A lysine in a glycine-rich, phosphate-binding motif is the most distinctive residue of this site on the target, adenylate kinase from Bacteroidales.

Target sequence: MLNIILFGAPGAGKGTQSKELVKKYELAYISTGDILRKEMAEETALGLKAKDVINRGELLSDDLIIEIIEKAVEQAGEKGILFDGFPRTVAQAESLEKLLEHHSRHLSLVLSLEVPREELVERMLKRAKIEGRADDTEEVIQNRFREYEAKTKPVADFYEKQGVLHSVVGTGAVEEVFQRLTSEIDKVKQ

Starting minibinder of 65 residues: QDYKEVDEALKIIDEAIDEAKKKGEEIDYEDAFDLSMKLLREYEKKGPNPKLAKILLNLLKTFFQ

All structures and effects on binding here are computed, so they are plausible estimates rather than measurements.

At the start, the binder's first helix and the loop before it run along target Arg37, Met40 and the stretch from Leu48 to Asn55. The next loop and the second helix face target Gly15 and Thr16, just after that lysine (Lys14), as well as Arg127, Arg133 and Arg144. The third helix lies against a patch that includes target Leu36, Met40, Ile54, Leu59 and Leu60.

Every substitution is in the binder. Each variant is made from, and compared with, the best design so far, called the working design.

## Variant 1

Could p.Asp14Pro, p.Asp34Ser and p.Lys51Arg together weaken the interaction with the target?

Prediction: Yes, they likely weaken it greatly. Binder position 14 loses its salt bridge to target Arg37, and position 34 loses one to target Arg133. Binder Arg51 still hydrogen-bonds to target Asn55 and now reaches its backbone too. Proline may distort the first helix, but this variant alone cannot apportion the blame.

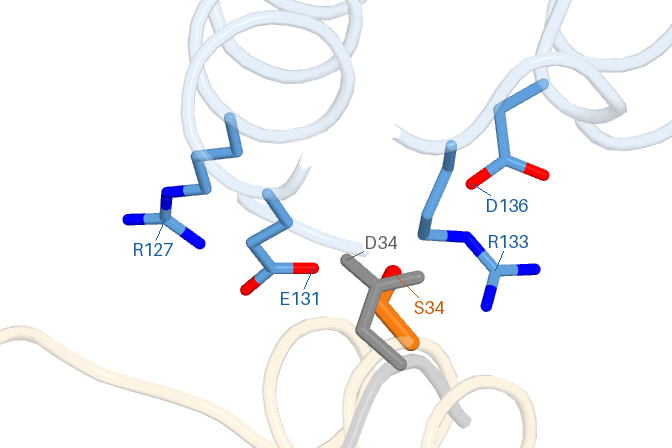
The p.Asp34Ser substitution, with the old side chain in gray, the new one in orange, and target Arg127, Glu131, Arg133 and Asp136 in blue. Dashes in these pictures mark polar contacts in a single prediction; only those that persist from model to model count as bonds in the text.

## Variant 2

Where does the p.Asp28Glu variant land relative to the working design?

Prediction: On par, so it is not kept. The longer loop side chain gives up a salt bridge to target Arg127 and only grazes target Gly11. That bridge appears dispensable in this setting.

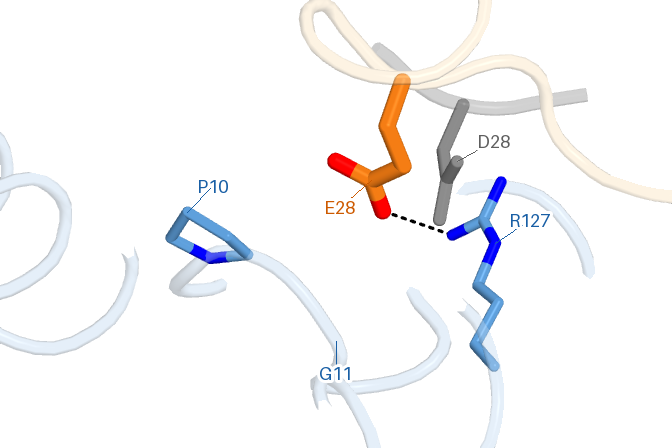
The p.Asp28Glu substitution beside target Pro10, Gly11 and Arg127.

## Variant 3

Does the p.Gln65His variant bind the target less or more avidly than the working design?

Prediction: About equally avidly. The binder's terminal glutamine hydrogen-bonds through its backbone to target Arg88, whereas histidine merely brushes target Arg88 and Lys151. Chain ends are often mobile, which may explain the tolerance.

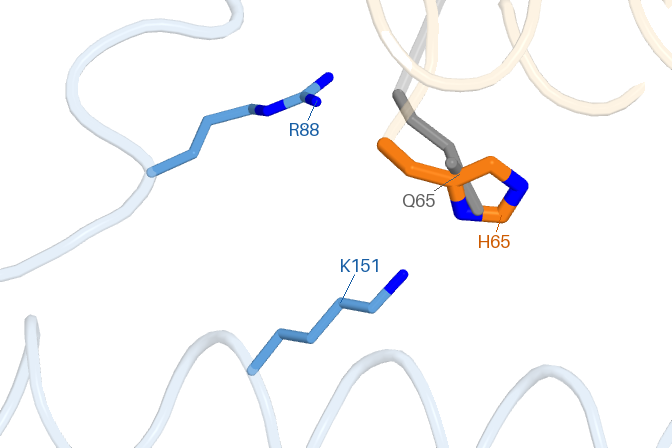
The p.Gln65His substitution with target Arg88 and Lys151.

## Variant 4

How do p.Glu26Tyr, p.Asp34Glu and p.Lys54Asn rate as a joint modification to binding?

Prediction: Neutral, most likely. In the binder's loop, Tyr26 keeps contact with target Gly15 but not Thr16. Binder position 34 moves its salt bridge from target Arg133 to Arg144, and binder Asn54 nearly lets go of target Gly57. Binder Tyr29 gains a hydrogen bond to target Asp34, so gains and losses may cancel.

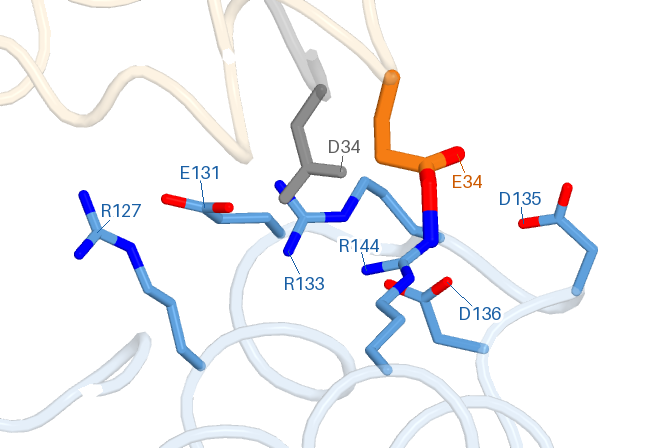
The p.Asp34Glu substitution near target Arg133, Asp136 and Arg144.

## Variant 5

Could p.Val6Ala weaken the interaction with the target?

Prediction: Yes, it likely weakens it. Alanine in the first helix still touches target Ile54 and Asn55, even adding a backbone hydrogen bond to the latter, but probably fills the space less well than valine. Farther away, the salt bridge between binder Asp28 and target Arg127 disappears, as does packing against target Met124 and Arg133.

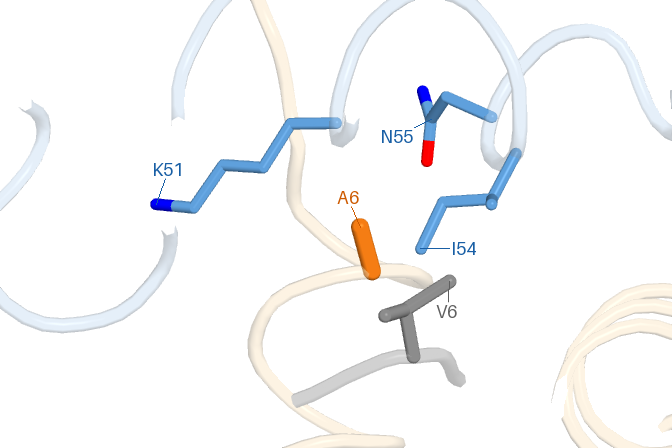
The p.Val6Ala substitution beside target Lys51, Ile54 and Asn55.

## Variant 6

Where does the variant with p.Glu30Gln, p.Asp31Asn and p.Phe63Met land relative to the working design?

Prediction: Above it, and all three substitutions are carried forward. In the second helix, Gln30 and Asn31 give up salt bridges but still rest against target Arg144 and Arg127, respectively. In the third, Met63 keeps the phenylalanine's contacts with target Gly33, Leu36 and Arg37, loses Met40, and adds a backbone hydrogen bond to target Arg88.

Binder Asp28 also gains contacts with target Pro10 and Gly11. Neutral amides and a flexible methionine may let the binder settle better, though no single substitution can be credited.

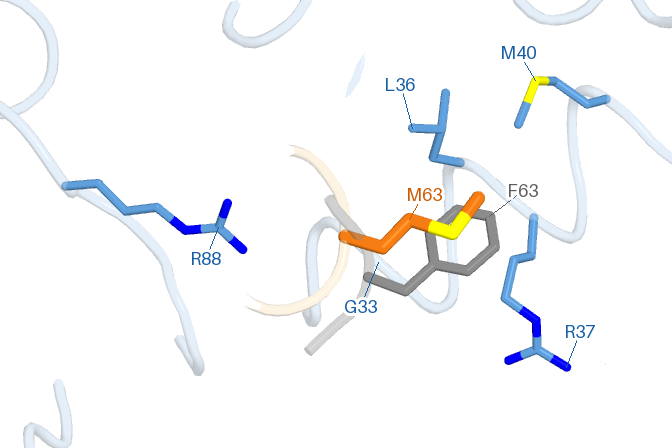
The p.Phe63Met substitution among target Gly33, Leu36, Arg37, Met40 and Arg88.

## Variant 7

Does the p.Asp14Pro variant bind less or more avidly than the new working design?

Prediction: Far less avidly. The salt bridge to target Arg37 vanishes, and binder Ile17 also leaves that arginine. Proline lacks both the charge and the backbone amide hydrogen that a helix needs, so it probably disturbs the local fold as well. This substitution could by itself account for variant 1.

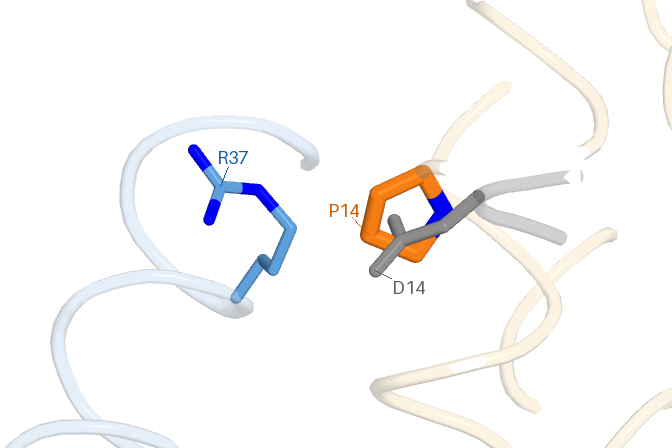
The p.Asp14Pro substitution opposite target Arg37.

## Variant 8

How does p.Tyr3Gln rate as a modification to binding?

Prediction: Very harmful, most likely. In the binder's opening loop, Tyr3 lies across target Leu48, Lys51, Asp52 and Asn55 and hydrogen-bonds to Asp52. Glutamine retains only the lysine contact. It presumably cannot replace a broad, rigid ring that covers the helix surface while positioning a hydroxyl group.

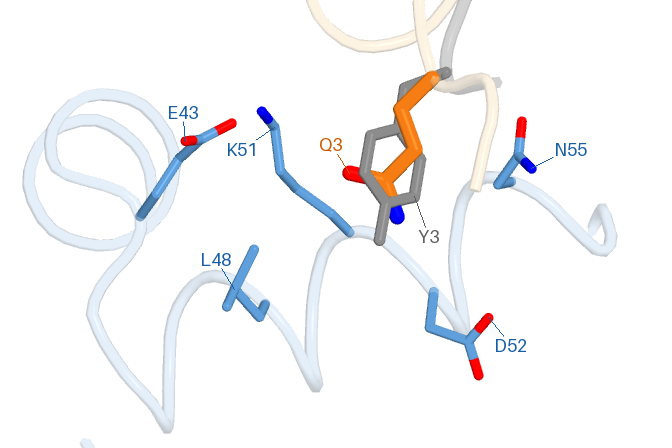
The p.Tyr3Gln substitution with target Leu48, Lys51, Asp52 and Asn55.

## Variant 9

Could p.Ile55Gln weaken the interaction with the target?

Prediction: Yes, it likely does. Glutamine in the third helix still meets target Ile54 and adds hydrogen bonds to the backbone of target Ile54 and Asn55. These may not repay the cost of stripping water from an amide where two isoleucines previously made a nonpolar contact.

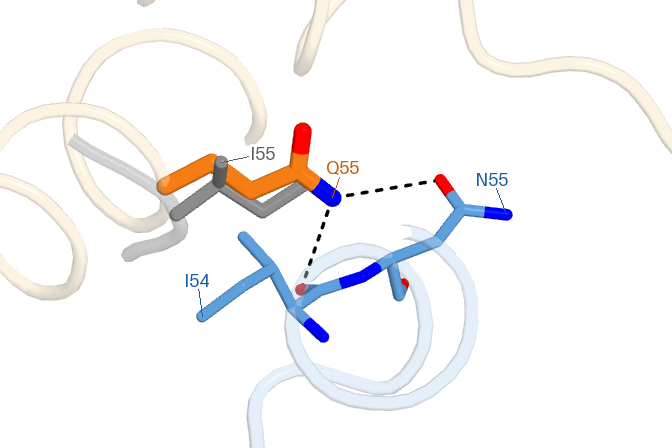
The p.Ile55Gln substitution beside target Ile54 and Asn55.

## Variant 10

Where does the variant with p.Gln1Lys, p.Asp14Glu and p.Ile55Pro land relative to the working design?

Prediction: Far below it. Binder Lys1 gains a salt bridge to target Asp52, and Glu14 preserves the one to target Arg37, but Pro55 scarcely reaches target Ile54. Proline inside the third helix is the likeliest cause, although it is not tested alone.

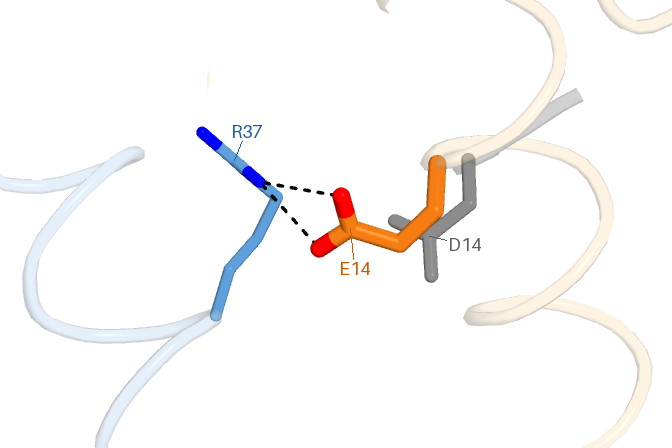
The p.Asp14Glu substitution opposite target Arg37.

## Variant 11

Does the p.Asp34Glu variant bind less or more avidly than the working design?

Prediction: About equally avidly. Glutamate in the second helix keeps a salt bridge to target Arg144 and adds one to Arg133. It remains near the like charge of target Asp136, and the extra pairing brings no evident benefit.

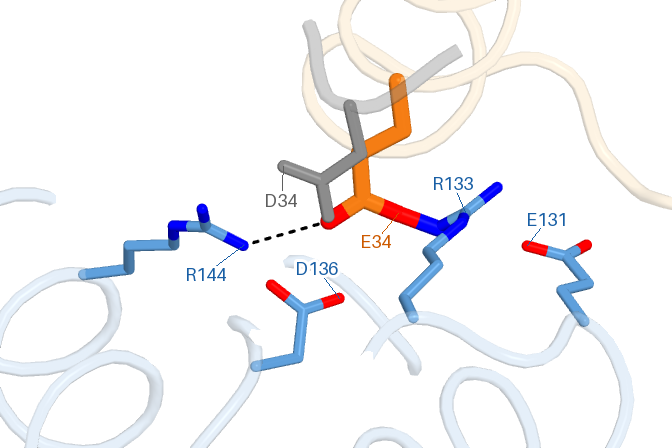
The p.Asp34Glu substitution among target Glu131, Arg133, Asp136 and Arg144.

## Variant 12

How does p.Glu26Asp rate as a modification to binding?

Prediction: Neutral, most likely. The shorter acid stays against target Gly15 while its hydrogen bonding shifts from that residue to target Thr16. A motif suited to phosphate plausibly accepts either carboxylate.

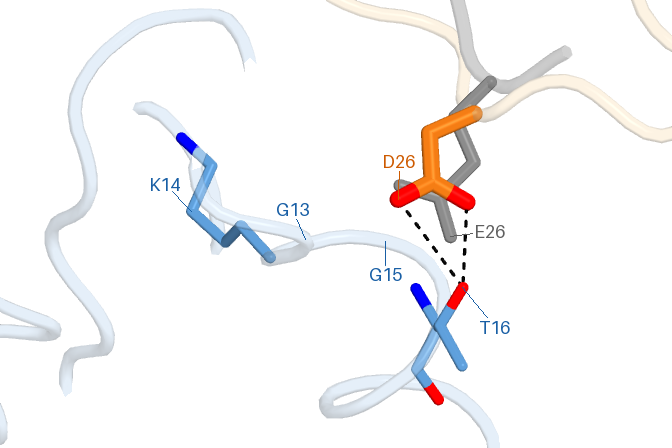
The p.Glu26Asp substitution beside target Gly13, Lys14, Gly15 and Thr16.

## Variant 13

Could p.Asp28Trp weaken the interaction with the target?

Prediction: Yes, it likely weakens it. Tryptophan touches target Gly11 and Arg127 but loses the aspartate's hydrogen bond to the first and salt bridge to the second. Binder Met63 also loses its bond to target Arg88. Since glutamate forfeits the same bridge harmlessly in variant 2, the ring's bulk or lack of charge may matter more than that one pairing.

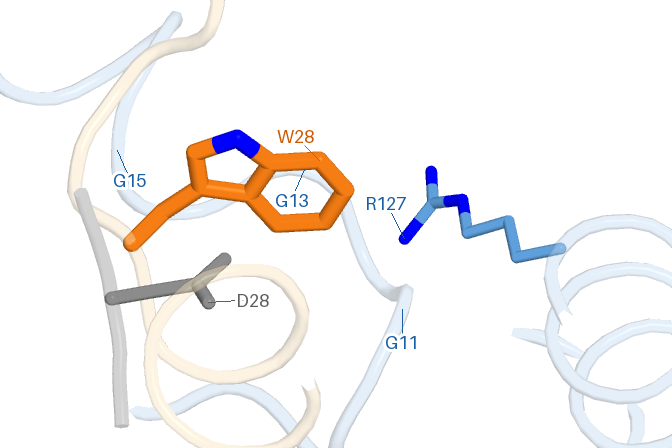
The p.Asp28Trp substitution near target Gly11, Gly13, Gly15 and Arg127, with the old binder overlaid on the new pose.

## Variant 14

Where does the p.Leu35Tyr variant land relative to the working design?

Prediction: Above it, so it becomes the working design. Neither leucine nor tyrosine at this second-helix position makes a lasting contact with the target, and binder Glu25 loses its contact with target Arg127. The contacts do not explain the gain, though an effect on the binder's own fold is possible.

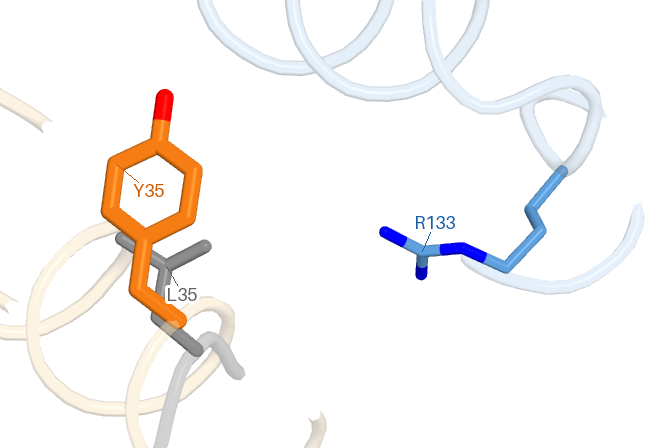
The p.Leu35Tyr substitution with target Arg133.

## Variant 15

Does the p.Thr62Ile variant bind less or more avidly than the new working design?

Prediction: About equally avidly. Isoleucine in the third helix keeps the packing against target Leu36 and Leu60 and the backbone bond to target Arg88, while adding target Leu59. Both side chains branch near the backbone and seem to fit this patch similarly.

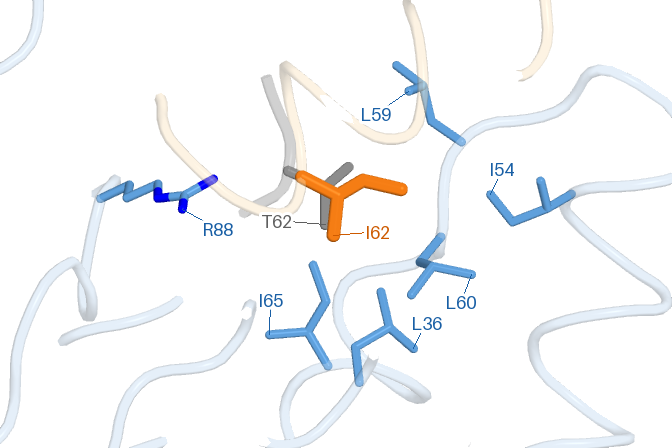
The p.Thr62Ile substitution among target Leu36, Leu59, Leu60 and Arg88.

## Variant 16

How do p.Val6Ile, p.Glu26Asp and p.Leu59Phe rate as a joint modification to binding?

Prediction: Very harmful, most likely. Binder Ile6 loses target Ile54, Asp26 retains only a hydrogen bond to the backbone of target Thr16, and Phe59 still meets target Met40 and Ile54. Binder Tyr3 no longer nestles against target Asp52 and Asn55. Because p.Glu26Asp alone is tolerated in variant 12, crowding by one or both larger hydrophobic residues is a reasonable suspicion.

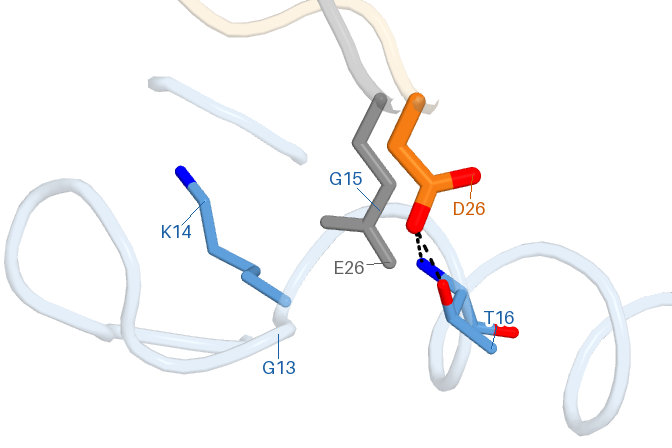
The p.Glu26Asp substitution with target Gly13 through Thr16.

## Variant 17

Could p.Asp14Asn, p.Gln30Asp and p.Thr62Ile together weaken the interaction with the target?

Prediction: Unlikely; it should stay similar. Binder Asn14 holds target Arg37 by a hydrogen bond in place of the salt bridge, Asp30 forms salt bridges with target Arg127 and Arg144, and Ile62 again reaches target Leu59. The charge at position 14 may be optional, or the other substitutions may compensate.

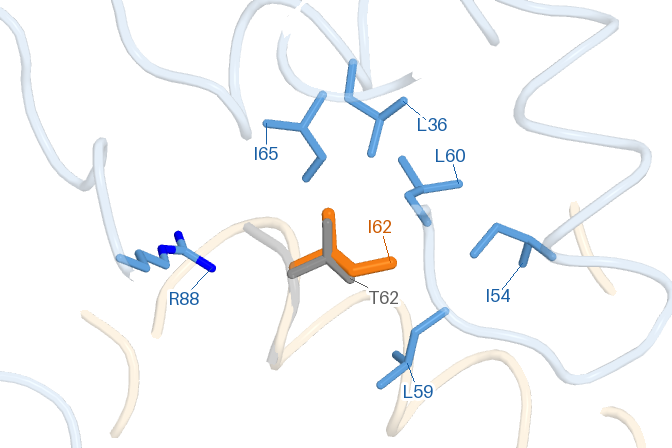
The p.Thr62Ile substitution beside target Leu36, Leu59, Leu60 and Arg88.

## Variant 18

Where does the p.Tyr3His variant land relative to the working design?

Prediction: Below it. Histidine keeps the hydrogen bond to target Asp52 and contact with target Lys51 and Asn55, but no longer lies against target Leu48 or Asp52. The setback is milder than with glutamine, suggesting that a smaller ring partly stands in for tyrosine.

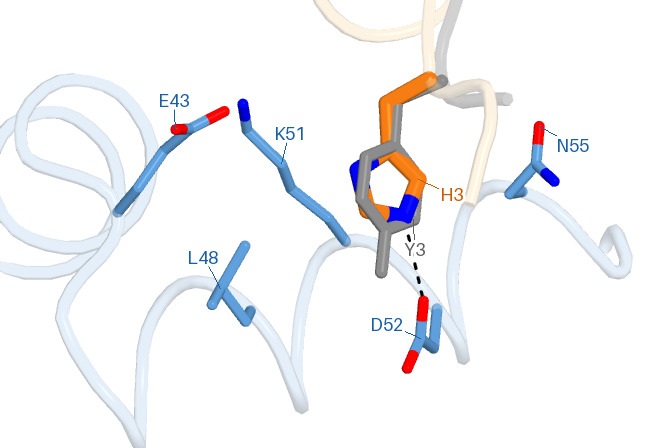
The p.Tyr3His substitution with target Leu48, Lys51, Asp52 and Asn55.

## The resulting design

Variant 14 is the best overall, and is predicted to improve on the start, with a confidently modelled interface. It carries p.Glu30Gln, p.Asp31Asn, p.Leu35Tyr and p.Phe63Met.

Final sequence: QDYKEVDEALKIIDEAIDEAKKKGEEIDYQNAFDYSMKLLREYEKKGPNPKLAKILLNLLKTMFQ

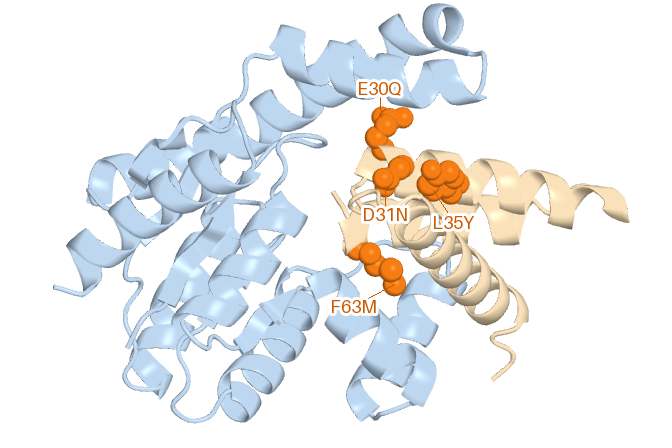
The whole final complex, with the target in pale blue, the binder in pale orange, and side chains that differ from the start as orange spheres.

## What this target wants

The predictions favor a close fit along the target helix from Leu48 to Asn55. On the binder, that means tyrosine at 3, valine at 6 and nonpolar isoleucine at 55, with leucine the safer choice at 59. They also favor a polar residue at 14, such as aspartate, that engages target Arg37 and preserves the helix. Near target Leu36, threonine or isoleucine serves at binder position 62.

Methionine at binder position 63 and neutral amides at 30 and 31 are favored as a set, and tyrosine at 35 helps without a steady target contact. Beside the target's glycine-rich motif, either acidic residue is tolerated at binder positions 26 and 28. Positions 34 and 65 also allow some latitude.

The predictions argue against proline within the binder's helices, smaller residues at 3 or 6, glutamine at 55, tryptophan at 28, and enlarging 6 and 59 together. Extra salt bridges or hydrogen bonds do not reliably improve predicted binding, so they are a poor trade for well-fitted packing.